Interviewer: The target is a plasmid stabilization system protein of the RelE/ParE family: MKIEWTTKALMDLARLYDFLAPVNQAVAARLVQQLTQAPNKLLANPRIGEKLDEFLPREVRRLLIGTYEIRYEIGNNTIYLLRIWHTREAR

The starting antibody Fv, numbered sequentially along each chain, is: VH: QVQLVQSGAEVKKPGSSVKVSCKASGGNFRSDFISWVRQAPGQGLEYLGWIFPFLGTTKYNEKFKGRVTITADKSTSTAYMELSSLRSEDTAVYYCARGGEEGYYSISLDYWGQGTMVTVSS VL: DVVMTQSPLSLPVTLGQPASISCRSSQSLLDSEGETALYWFQQRPGQSPRRLIYKVSNRSSGVPDRFSGSGSGTDFTLKISRVEAEDVGVYYCMQFLGSLATFGQGTKLEIK

Predicted starting complex, target first:
């Protein structure tokens, strides 16, 4: 089982950094580090996130990390990181 | 306005390496993907890979795995593509491209460099 | 790997007549947002490629409205309603689902 970052998920990290950095750059940097590392727990337990049935037959789930949500998909031996949002963002 | 300016043409011998630069201006270099695409004479477009300068993360086309290295220098807003163990089949125009202008965080290759001709001959 | 297949590979067209280029993918290009990661590029002779269409049907800025894209799933079409002399060049479809792009083989449009 391996983790694959989609380009949208990588851009979401940059967007979240850019939102916080004008307020506190150190907090923004720590957030990016935390969100980059958090998906590694999915390698041992891929299904710890809440299932999102609106994507069926694709197995899409969301993982909550503090006030952030990571949307991911379980595929053939690969976990695809799809999107990352703050839980209070409009979607 | 986003512009991508590439280094000049190169003539190389088989077995050597080439490193092409792509200097970006305008936009947000850190938060856009820089892609590399090549085109052999009279042939179609072939995607090599990308770098996301914000994290330094790269992804490569499996065909070129082990021979292509993509890097970026955020301080100069410059991306680099190095191709090693050159063969005559690597003769091509090499393009850099970037995208992300539509307000959605996706790669769309909206801006292209002028291309860099790399000729591999003995 | 997602394979993109274009047809025809050569397209001679009379000025003022319509042209149609087909692109087929080896798998669905629908992403998790419900959008389809299919793009069209034009390369005029001696120039860098230029994006014409993003996400199936959206024209890039400065692209004339005689260009239109359509399709879904695995089958896509680029249409030019009235071919002009400046439309000569090679047209590529591209997918960017997930993390790597692939291009079709290209379609060379010529005025006959």
């Amino acid at each position: 089982m391996k983790i694959e970052w989609t380009t949208k998920a990588l851009m979401d990290l940059a967007r979240l950094y850019d939102f916080l950095a004008p307020v506190n750059q150190a907090v923004a940097a720590r957030l990016v580090q935390q969100l980059t590392q958090a998906p590694n727990k999915l390698l041992a337990n891929p299904r710890i996130g809440e299932k999102l049935d609106e994507f069926l037959p694709r197995e899409v789930r969301r993982l909550l990390i503090g006030t952030y949500e990571i949307r991911y998909e379980i595929g053939n031996n690969t976990i695809y990181l799809l999107r990352i949002w703050h839980t209070r963002e409009a979607r | 306005q986003v512009q991508l300016v590439q280094s000049g043409a190169e003539v190389k011998k088989p077995g050597s390496s080439v490193k092409v630069s792509c200097k970006a201006s305008g936009g947000n270099f850190r938060s856009d993907f820089i892609s590399w695409v090549r085109q052999a004479p009279g042939q179609g477009l072939e995607y090599l890979g990308w770098i996301f300068p914000f994290l330094g993360t790269t992804k490569y086309n499996e065909k070129f795995k082990g021979r292509v290295t993509i890097t970026a220098d955020k301080s100069t807003s410059t991306a680099y593509m190095e191709l090693s163990s050159l063969r005559s089949e690597d003769t091509a125009v090499y393009y850099c491209a970037r995208g992300g202008e539509e307000g959605y965080y996706s790669i769309s290759l909206d801006y292209w460099g002028q291309g860099t001709m790399v000729t591999v001959s003995s | 790997d997602v394979v993109m297949t274009q047809s025809p590979l050569s397209l001679p067209v009379t000025l003022g007549q319509p042209a149609s280029i087909s692109c087929r993918s080896s798998q669905s290009l629908l992403d998790s947002e419900g959008e389809t990661a299919l793009y069209w590029f034009q390369q005029r002779p001696g120039q860098s490629p230029r994006r014409l269409i993003y996400k199936v049907s959206n024209r890039s800025s400065g692209v004339p409205d005689r260009f239109s894209g359509s399709g879904s799933g695995t089958d896509f079409t680029l249409k030019i309603s009235r071919v002009e002399a400046e439309d000569v060049g090679v047209y590529y479809c591209m997918q960017f689902l997930g993390s790597l792009a692939t291009f079709g083989q290209g379609t060379k449009l010529e005025i006959k």

Designer: All structures and outcomes here are computed predictions, plausible but not verified by measurement.

Interviewer: The first edit is VL D31->E. The aspartate forms a salt bridge with target K8 and a backbone hydrogen bond to R58. What happens?

Designer: The modelled interface holds level, so the starting design remains the baseline, our running best. Glutamate loses the bond to target R58 but still pairs with K8, which may explain the tolerance.

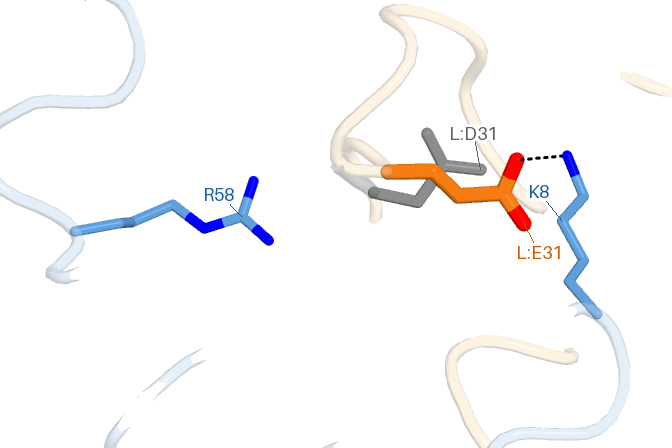
VL D31->E, with the old side chain gray, the new one orange, and target K8 and R58 blue. In every panel, a dashed line is a polar contact in that particular model; the text goes by what most predictions agree on, which may be fewer bonds.

Interviewer: What about VH F54->V? The ring rests against target L13, A14, Y17 and V32.

Designer: There is little change overall. Valine only grazes the target, but neighboring VH L55 settles against target L10 and L13, perhaps replacing the lost hydrophobic contact.

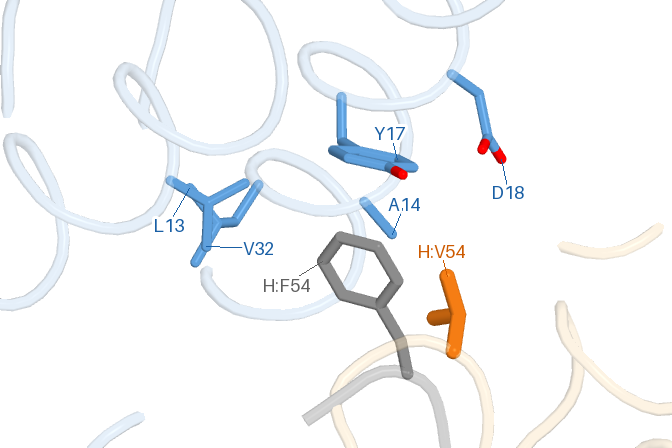
VH F54->V beside target L13, A14, Y17, D18 and V32.

Interviewer: And VH F54->D/Y105->I, replacing that same ring and a tyrosine touching target M11?

Designer: The modelled interface deteriorates sharply. Aspartate sits near target D18, which loses its salt bridge to VH R30, and isoleucine makes little contact. Charge repulsion probably contributes, though neither edit is isolated.

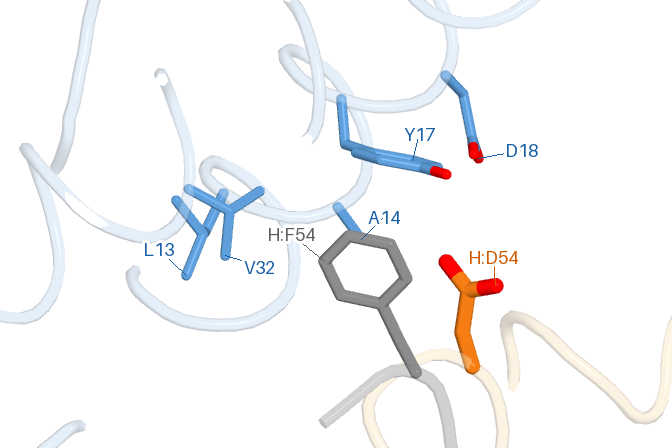
VH F54->D with target L13, A14, Y17, D18 and V32.

Interviewer: Take VH F52->I/L55->V/G99->V/I107->S. The phenylalanine contacts target L10, M11 and A14, the leucine brushes L10, L13 and V32, and the isoleucine meets T7. The glycine has no steady partner.

Designer: This variant deteriorates greatly and cannot be placed reliably on the target. Shrinking several hydrophobic side chains together may remove too much packing.

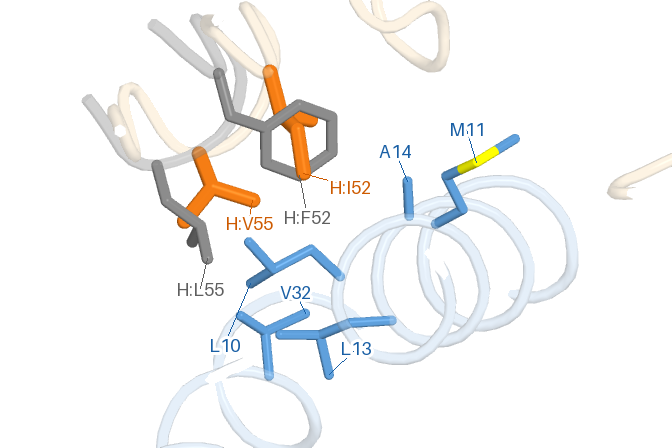
VH F52->I/L55->V with target L10, M11, L13, A14 and V32.

Interviewer: How does VH F52->V/S106->M fare? It changes that phenylalanine again, plus a serine skimming target K8 and M11.

Designer: The deterioration is again large, with no dependable binding position. Both variants lose the VH F52 ring, which suggests it matters, but accompanying edits cloud the inference.

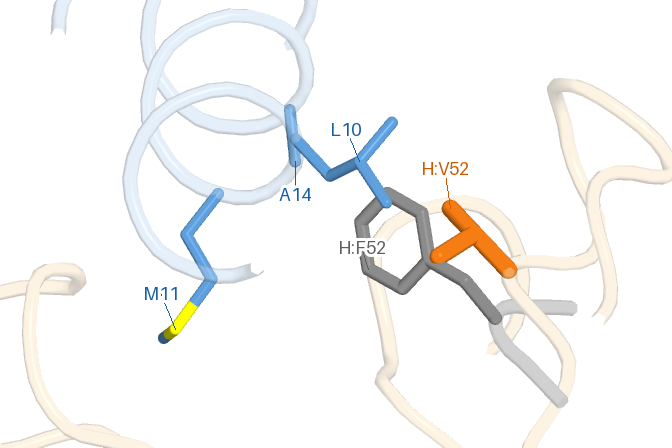
VH F52->V beside target L10, M11 and A14.

Interviewer: VH F54->Y adds a hydroxyl to the ring against target L13, A14, Y17 and V32. What follows?

Designer: The modelled interface deteriorates. Tyrosine keeps target A14 and Y17 but loses L13 and V32. Since valine is tolerated, this patch seems to need nonpolar character more than a ring.

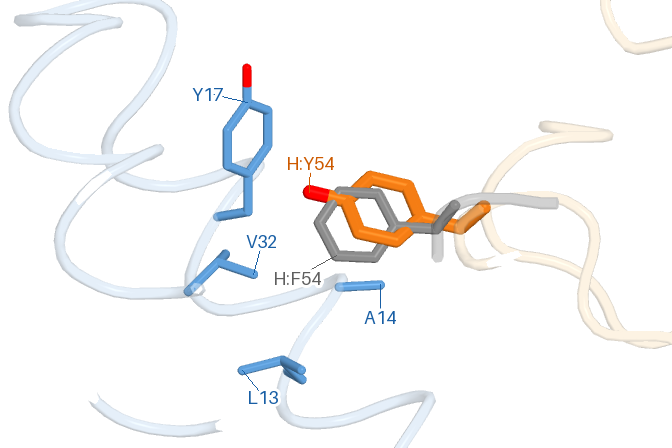
VH F54->Y with target L13, A14, Y17 and V32.

Interviewer: Consider VH F33->Y/VL L30->S. The phenylalanine covers target T7, L10 and M11, while the leucine just reaches R58.

Designer: The pair makes the modelled interface deteriorate. Tyrosine retains those contacts and hydrogen bonds to the backbone of target T7, while serine has no stable partner. The contacts don't clearly explain the decline.

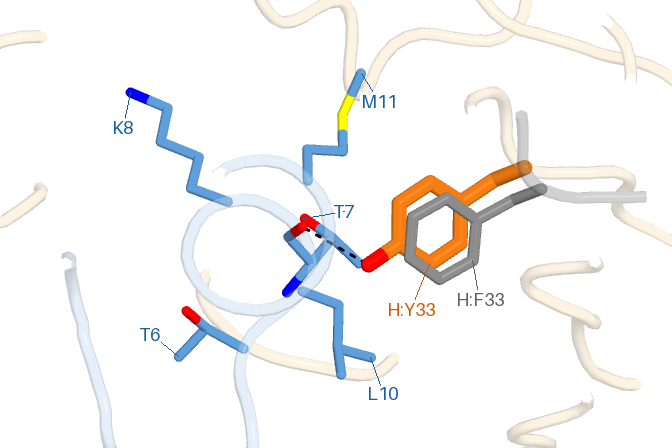
VH F33->Y among target T6, T7, K8, L10 and M11.

Interviewer: And VH W50->N/I107->Q? Both old residues touch target T7, and the tryptophan also meets L10.

Designer: The modelled interface deteriorates. Neither polar replacement holds a contact. VH Y105 picks up target K8 and D12, apparently too little to offset the lost packing.

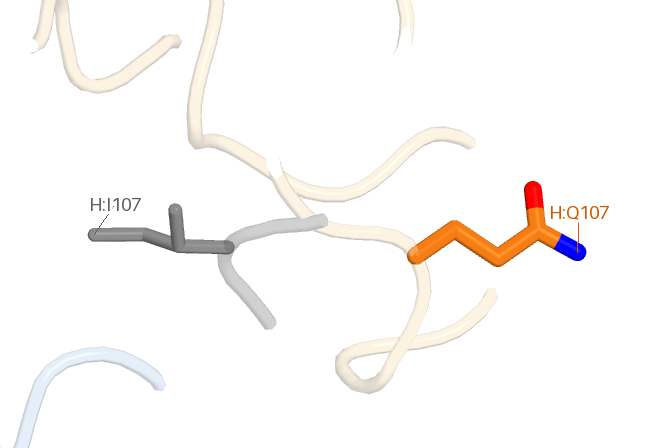
VH I107->Q, with the old binder laid onto the new pose and no target residue near enough to draw.

Interviewer: Next is VH W50->I/L55->M/K59->R with VL E33->Y. Beyond the tryptophan's packing and the leucine's light contacts, the lysine pairs with target E4 and the glutamate with target R83.

Designer: There is a severe deterioration, and no trustworthy arrangement emerges. Disturbing packing and charge pairs together could be responsible.

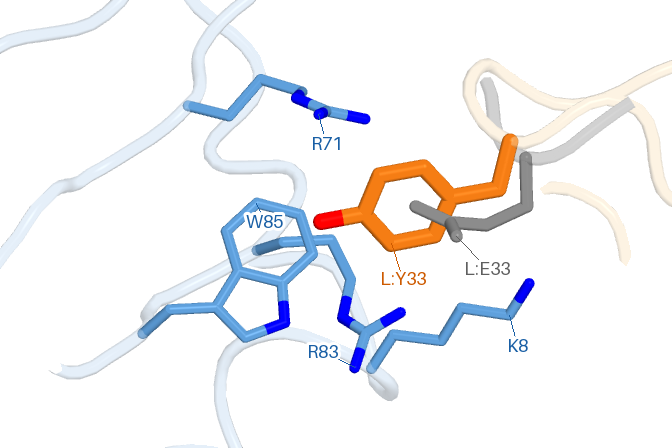
VL E33->Y, laid onto the earlier pose, with target K8, R71, R83 and W85.

Interviewer: What of VL S32->A/F96->Y, where serine touches target L82 and phenylalanine touches target T7?

Designer: The modelled interface is about as good as before, and the start remains the baseline. Alanine grazes target F55, R58 and L82, and tyrosine makes no lasting contact, so the original contacts look dispensable.

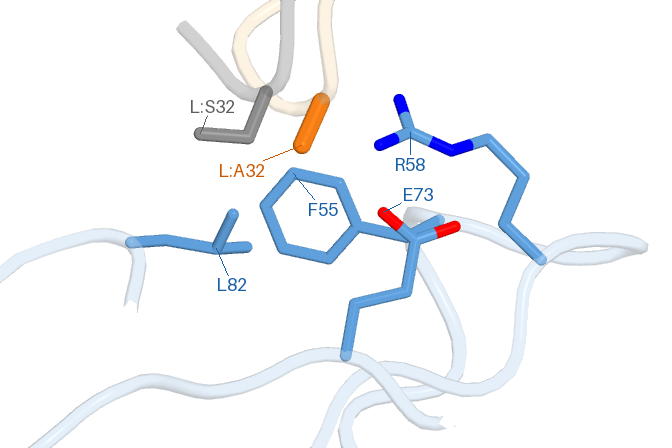
VL S32->A near target F55, R58, E73 and L82.

Interviewer: Now VH L55->V/VL D31->S. The leucine brushes target L10, L13 and V32, and the aspartate holds target K8 and R58.

Designer: The modelled interface improves, and this becomes the baseline. Valine skims target L10 and L13, serine has no steady contact, and the antibody shifts. VH E101 now meets target T7 and forms a salt bridge with K8, while VL E33 releases target R83 and VL S99 releases target E4. The new seating may explain the gain, but neither edit alone can take credit.

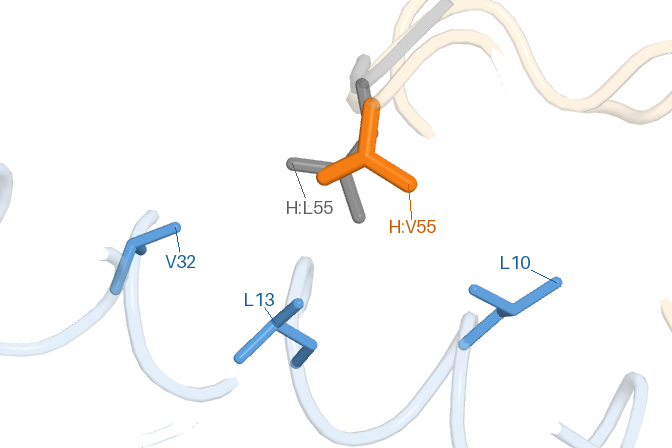
VH L55->V beside target L10, L13 and V32.

Interviewer: VH E101 now lies against target T7, K8 and M11. What does VH E101->A do?

Designer: It leaves the modelled interface roughly level and is not kept. Alanine loses the salt bridge but still touches target T7 and M11, suggesting the charge adds little.

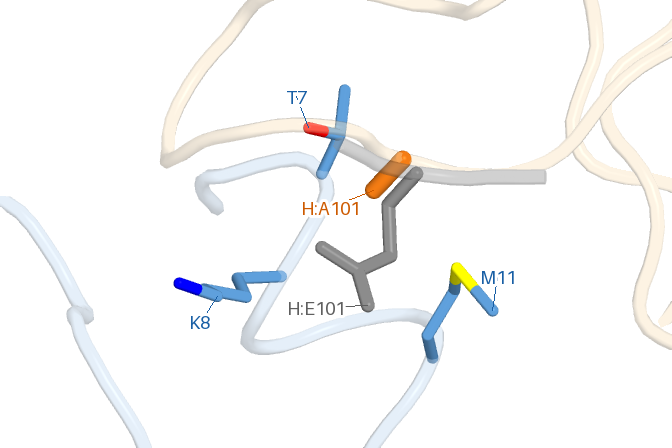
VH E101->A with target T7, K8 and M11.

Interviewer: And VH Y104->Q? In this baseline, the tyrosine contacts target T6, K8, L82 and R83, and its backbone hydrogen bonds to T7.

Designer: The modelled interface deteriorates. Glutamine finds no stable partner, the antibody moves, and VH E101 loses target T7 and K8. The ring probably anchors CDR-H3.

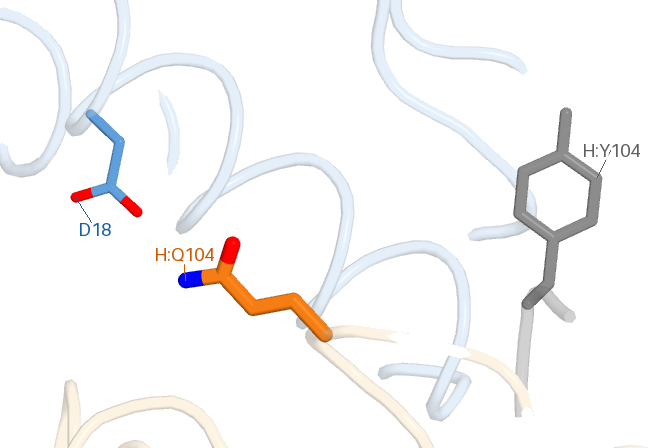
VH Y104->Q, with the old binder laid onto the new pose and target D18 drawn.

Interviewer: Take VH R30->F/S31->F/F33->P/F54->N. The arginine touches target Y17 and pairs with D18, the serine grazes M11, and the two rings cover the helix from T7 to Y17.

Designer: It deteriorates heavily, leaving the antibody's placement uncertain. Removing a charge pair and two packing rings is a plausible cause, and proline may also distort the backbone.

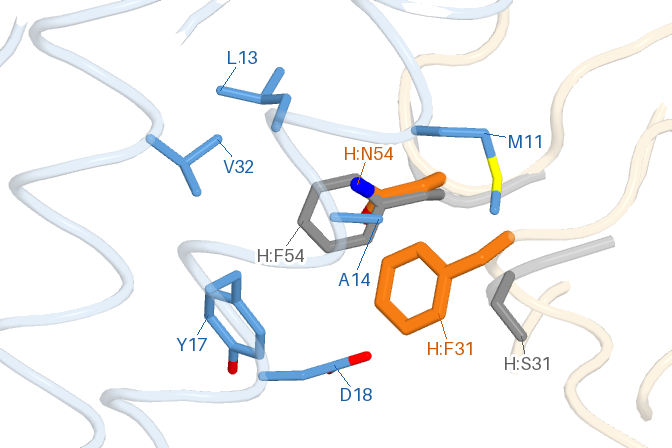
VH S31->F/F54->N, laid onto the earlier pose, with target M11, L13, A14, Y17, D18 and V32.

Interviewer: What about VH Y105->F? The tyrosine now sits against target T6 and Y80, with a backbone hydrogen bond to T7.

Designer: The modelled interface improves, giving a new baseline. Phenylalanine keeps target T6 and Y80, though the hydrogen bond is gone. The contacts don't explain the gain, but the hydroxyl may have been costly to shield from water.

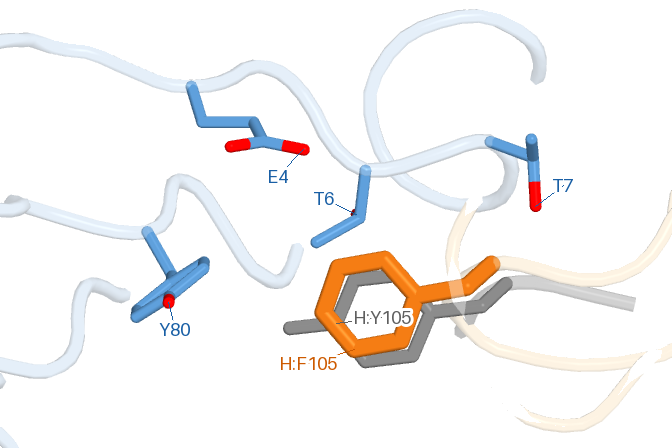
VH Y105->F beside target E4, T6, T7 and Y80.

Interviewer: Next comes VH S31->K/E101->A with VL S60->A/G98->K. VH S31 brushes target M11 and A14, VH E101 touches target T7 and M11 and pairs with K8, and neither VL residue has steady contact.

Designer: Together they improve the modelled interface, and all enter the baseline. VH K31 lies along target M11, A14 and R15 and forms a salt bridge with D18, which also gains a hydrogen bond from VH N28. VH A101 keeps the packing, VL K98 grazes target Y80, and VL A60 stays clear. VH K31 is a likely contributor, though no variant isolates it.

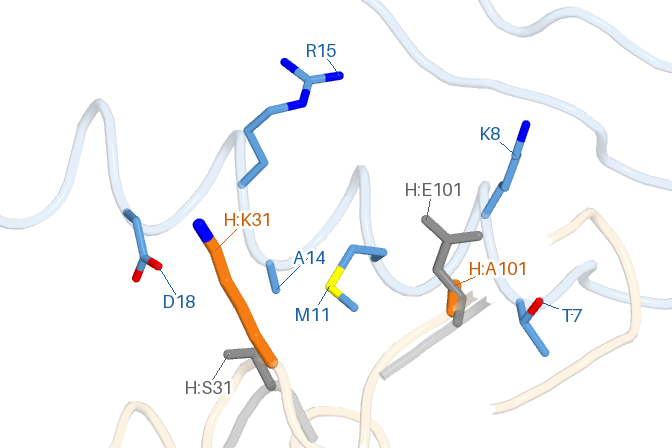
VH S31->K/E101->A with target T7, K8, M11, A14, R15 and D18.

Interviewer: And VH F54->H/T57->R/G100->F/A101->I? The phenylalanine covers target L13, A14, Y17 and V32, the threonine meets L10, the glycine skims M11, and the alanine touches T7, K8 and M11.

Designer: The modelled interface deteriorates steeply. Histidine bonds to target D18 but leaves L13 and V32, arginine adds target W5, isoleucine keeps alanine's partners, and the new phenylalanine finds none. VH N28, R30 and K31 all lose contacts, so added polarity and bulk may be unsettling CDR-H1.

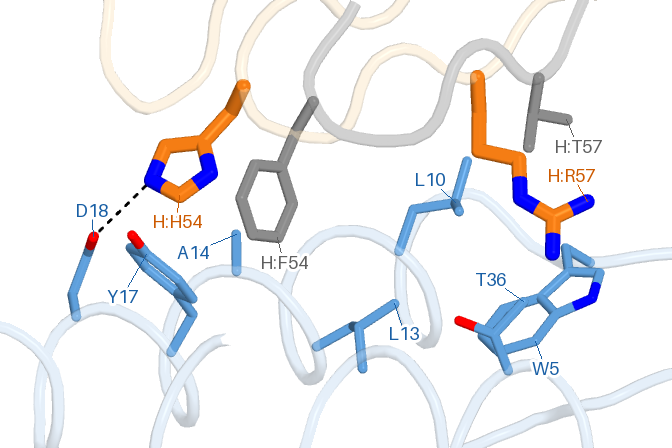
VH F54->H/T57->R with target W5, L10, L13, A14, Y17, D18 and T36.

Interviewer: How about VH F33->V/F52->L/I107->A with VL E33->H? The VH residues together cover target T7, L10 and M11, and the glutamate now pairs with target K8.

Designer: A large deterioration follows, with no reliable placement. The smaller side chains probably cover the helix poorly, and losing the charge pair may add to that.

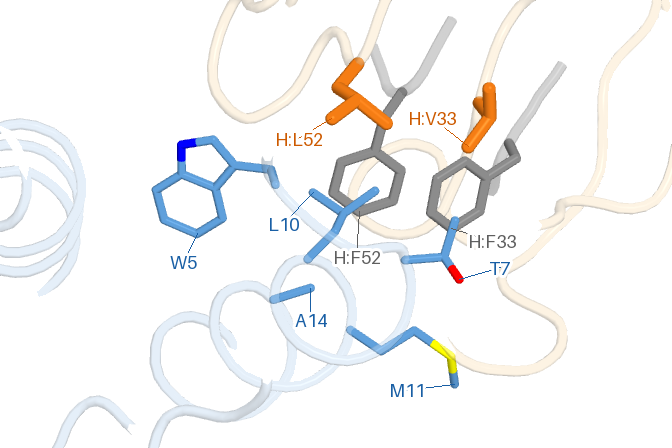
VH F33->V/F52->L near target W5, T7, L10, M11 and A14.

Interviewer: Which design comes out best?

Designer: The one carrying VH S31->K/L55->V/E101->A/Y105->F and VL D31->S/S60->A/G98->K. Its modelled interface is confidently predicted and improves greatly on the start: VH: QVQLVQSGAEVKKPGSSVKVSCKASGGNFRKDFISWVRQAPGQGLEYLGWIFPFVGTTKYNEKFKGRVTITADKSTSTAYMELSSLRSEDTAVYYCARGGAEGYFSISLDYWGQGTMVTVSS VL: DVVMTQSPLSLPVTLGQPASISCRSSQSLLSSEGETALYWFQQRPGQSPRRLIYKVSNRASGVPDRFSGSGSGTDFTLKISRVEAEDVGVYYCMQFLKSLATFGQGTKLEIK

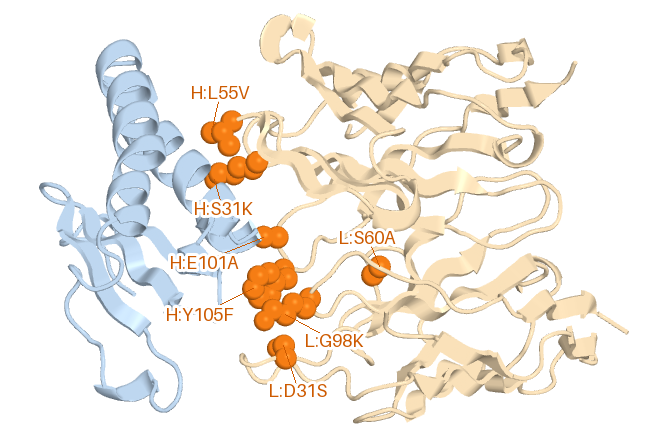
The whole final complex, with the target pale blue, the binder pale orange, and side chains that differ from the start as orange spheres.

Interviewer: What does this target want from a binder?

Designer: The predictions favor hydrophobic cover for the target helix from T7 to Y17, supplied by VH F33, W50, F52 and I107, with a nonpolar residue at VH 54. They favor positive side chains at VH 30 and 31 beside target D18, while VH K59 pairs with target E4 and VL E33 with target K8. In CDR-H3, they favor VH Y104 against target T6, K8, L82 and R83, VH F105 against target T6 and Y80, and backbone hydrogen bonds to target T7. Alanine suffices at VH 101. They disfavor polar or acidic residues at VH 54, losing the ring at VH 104, and shrinking several of the central hydrophobic side chains at once.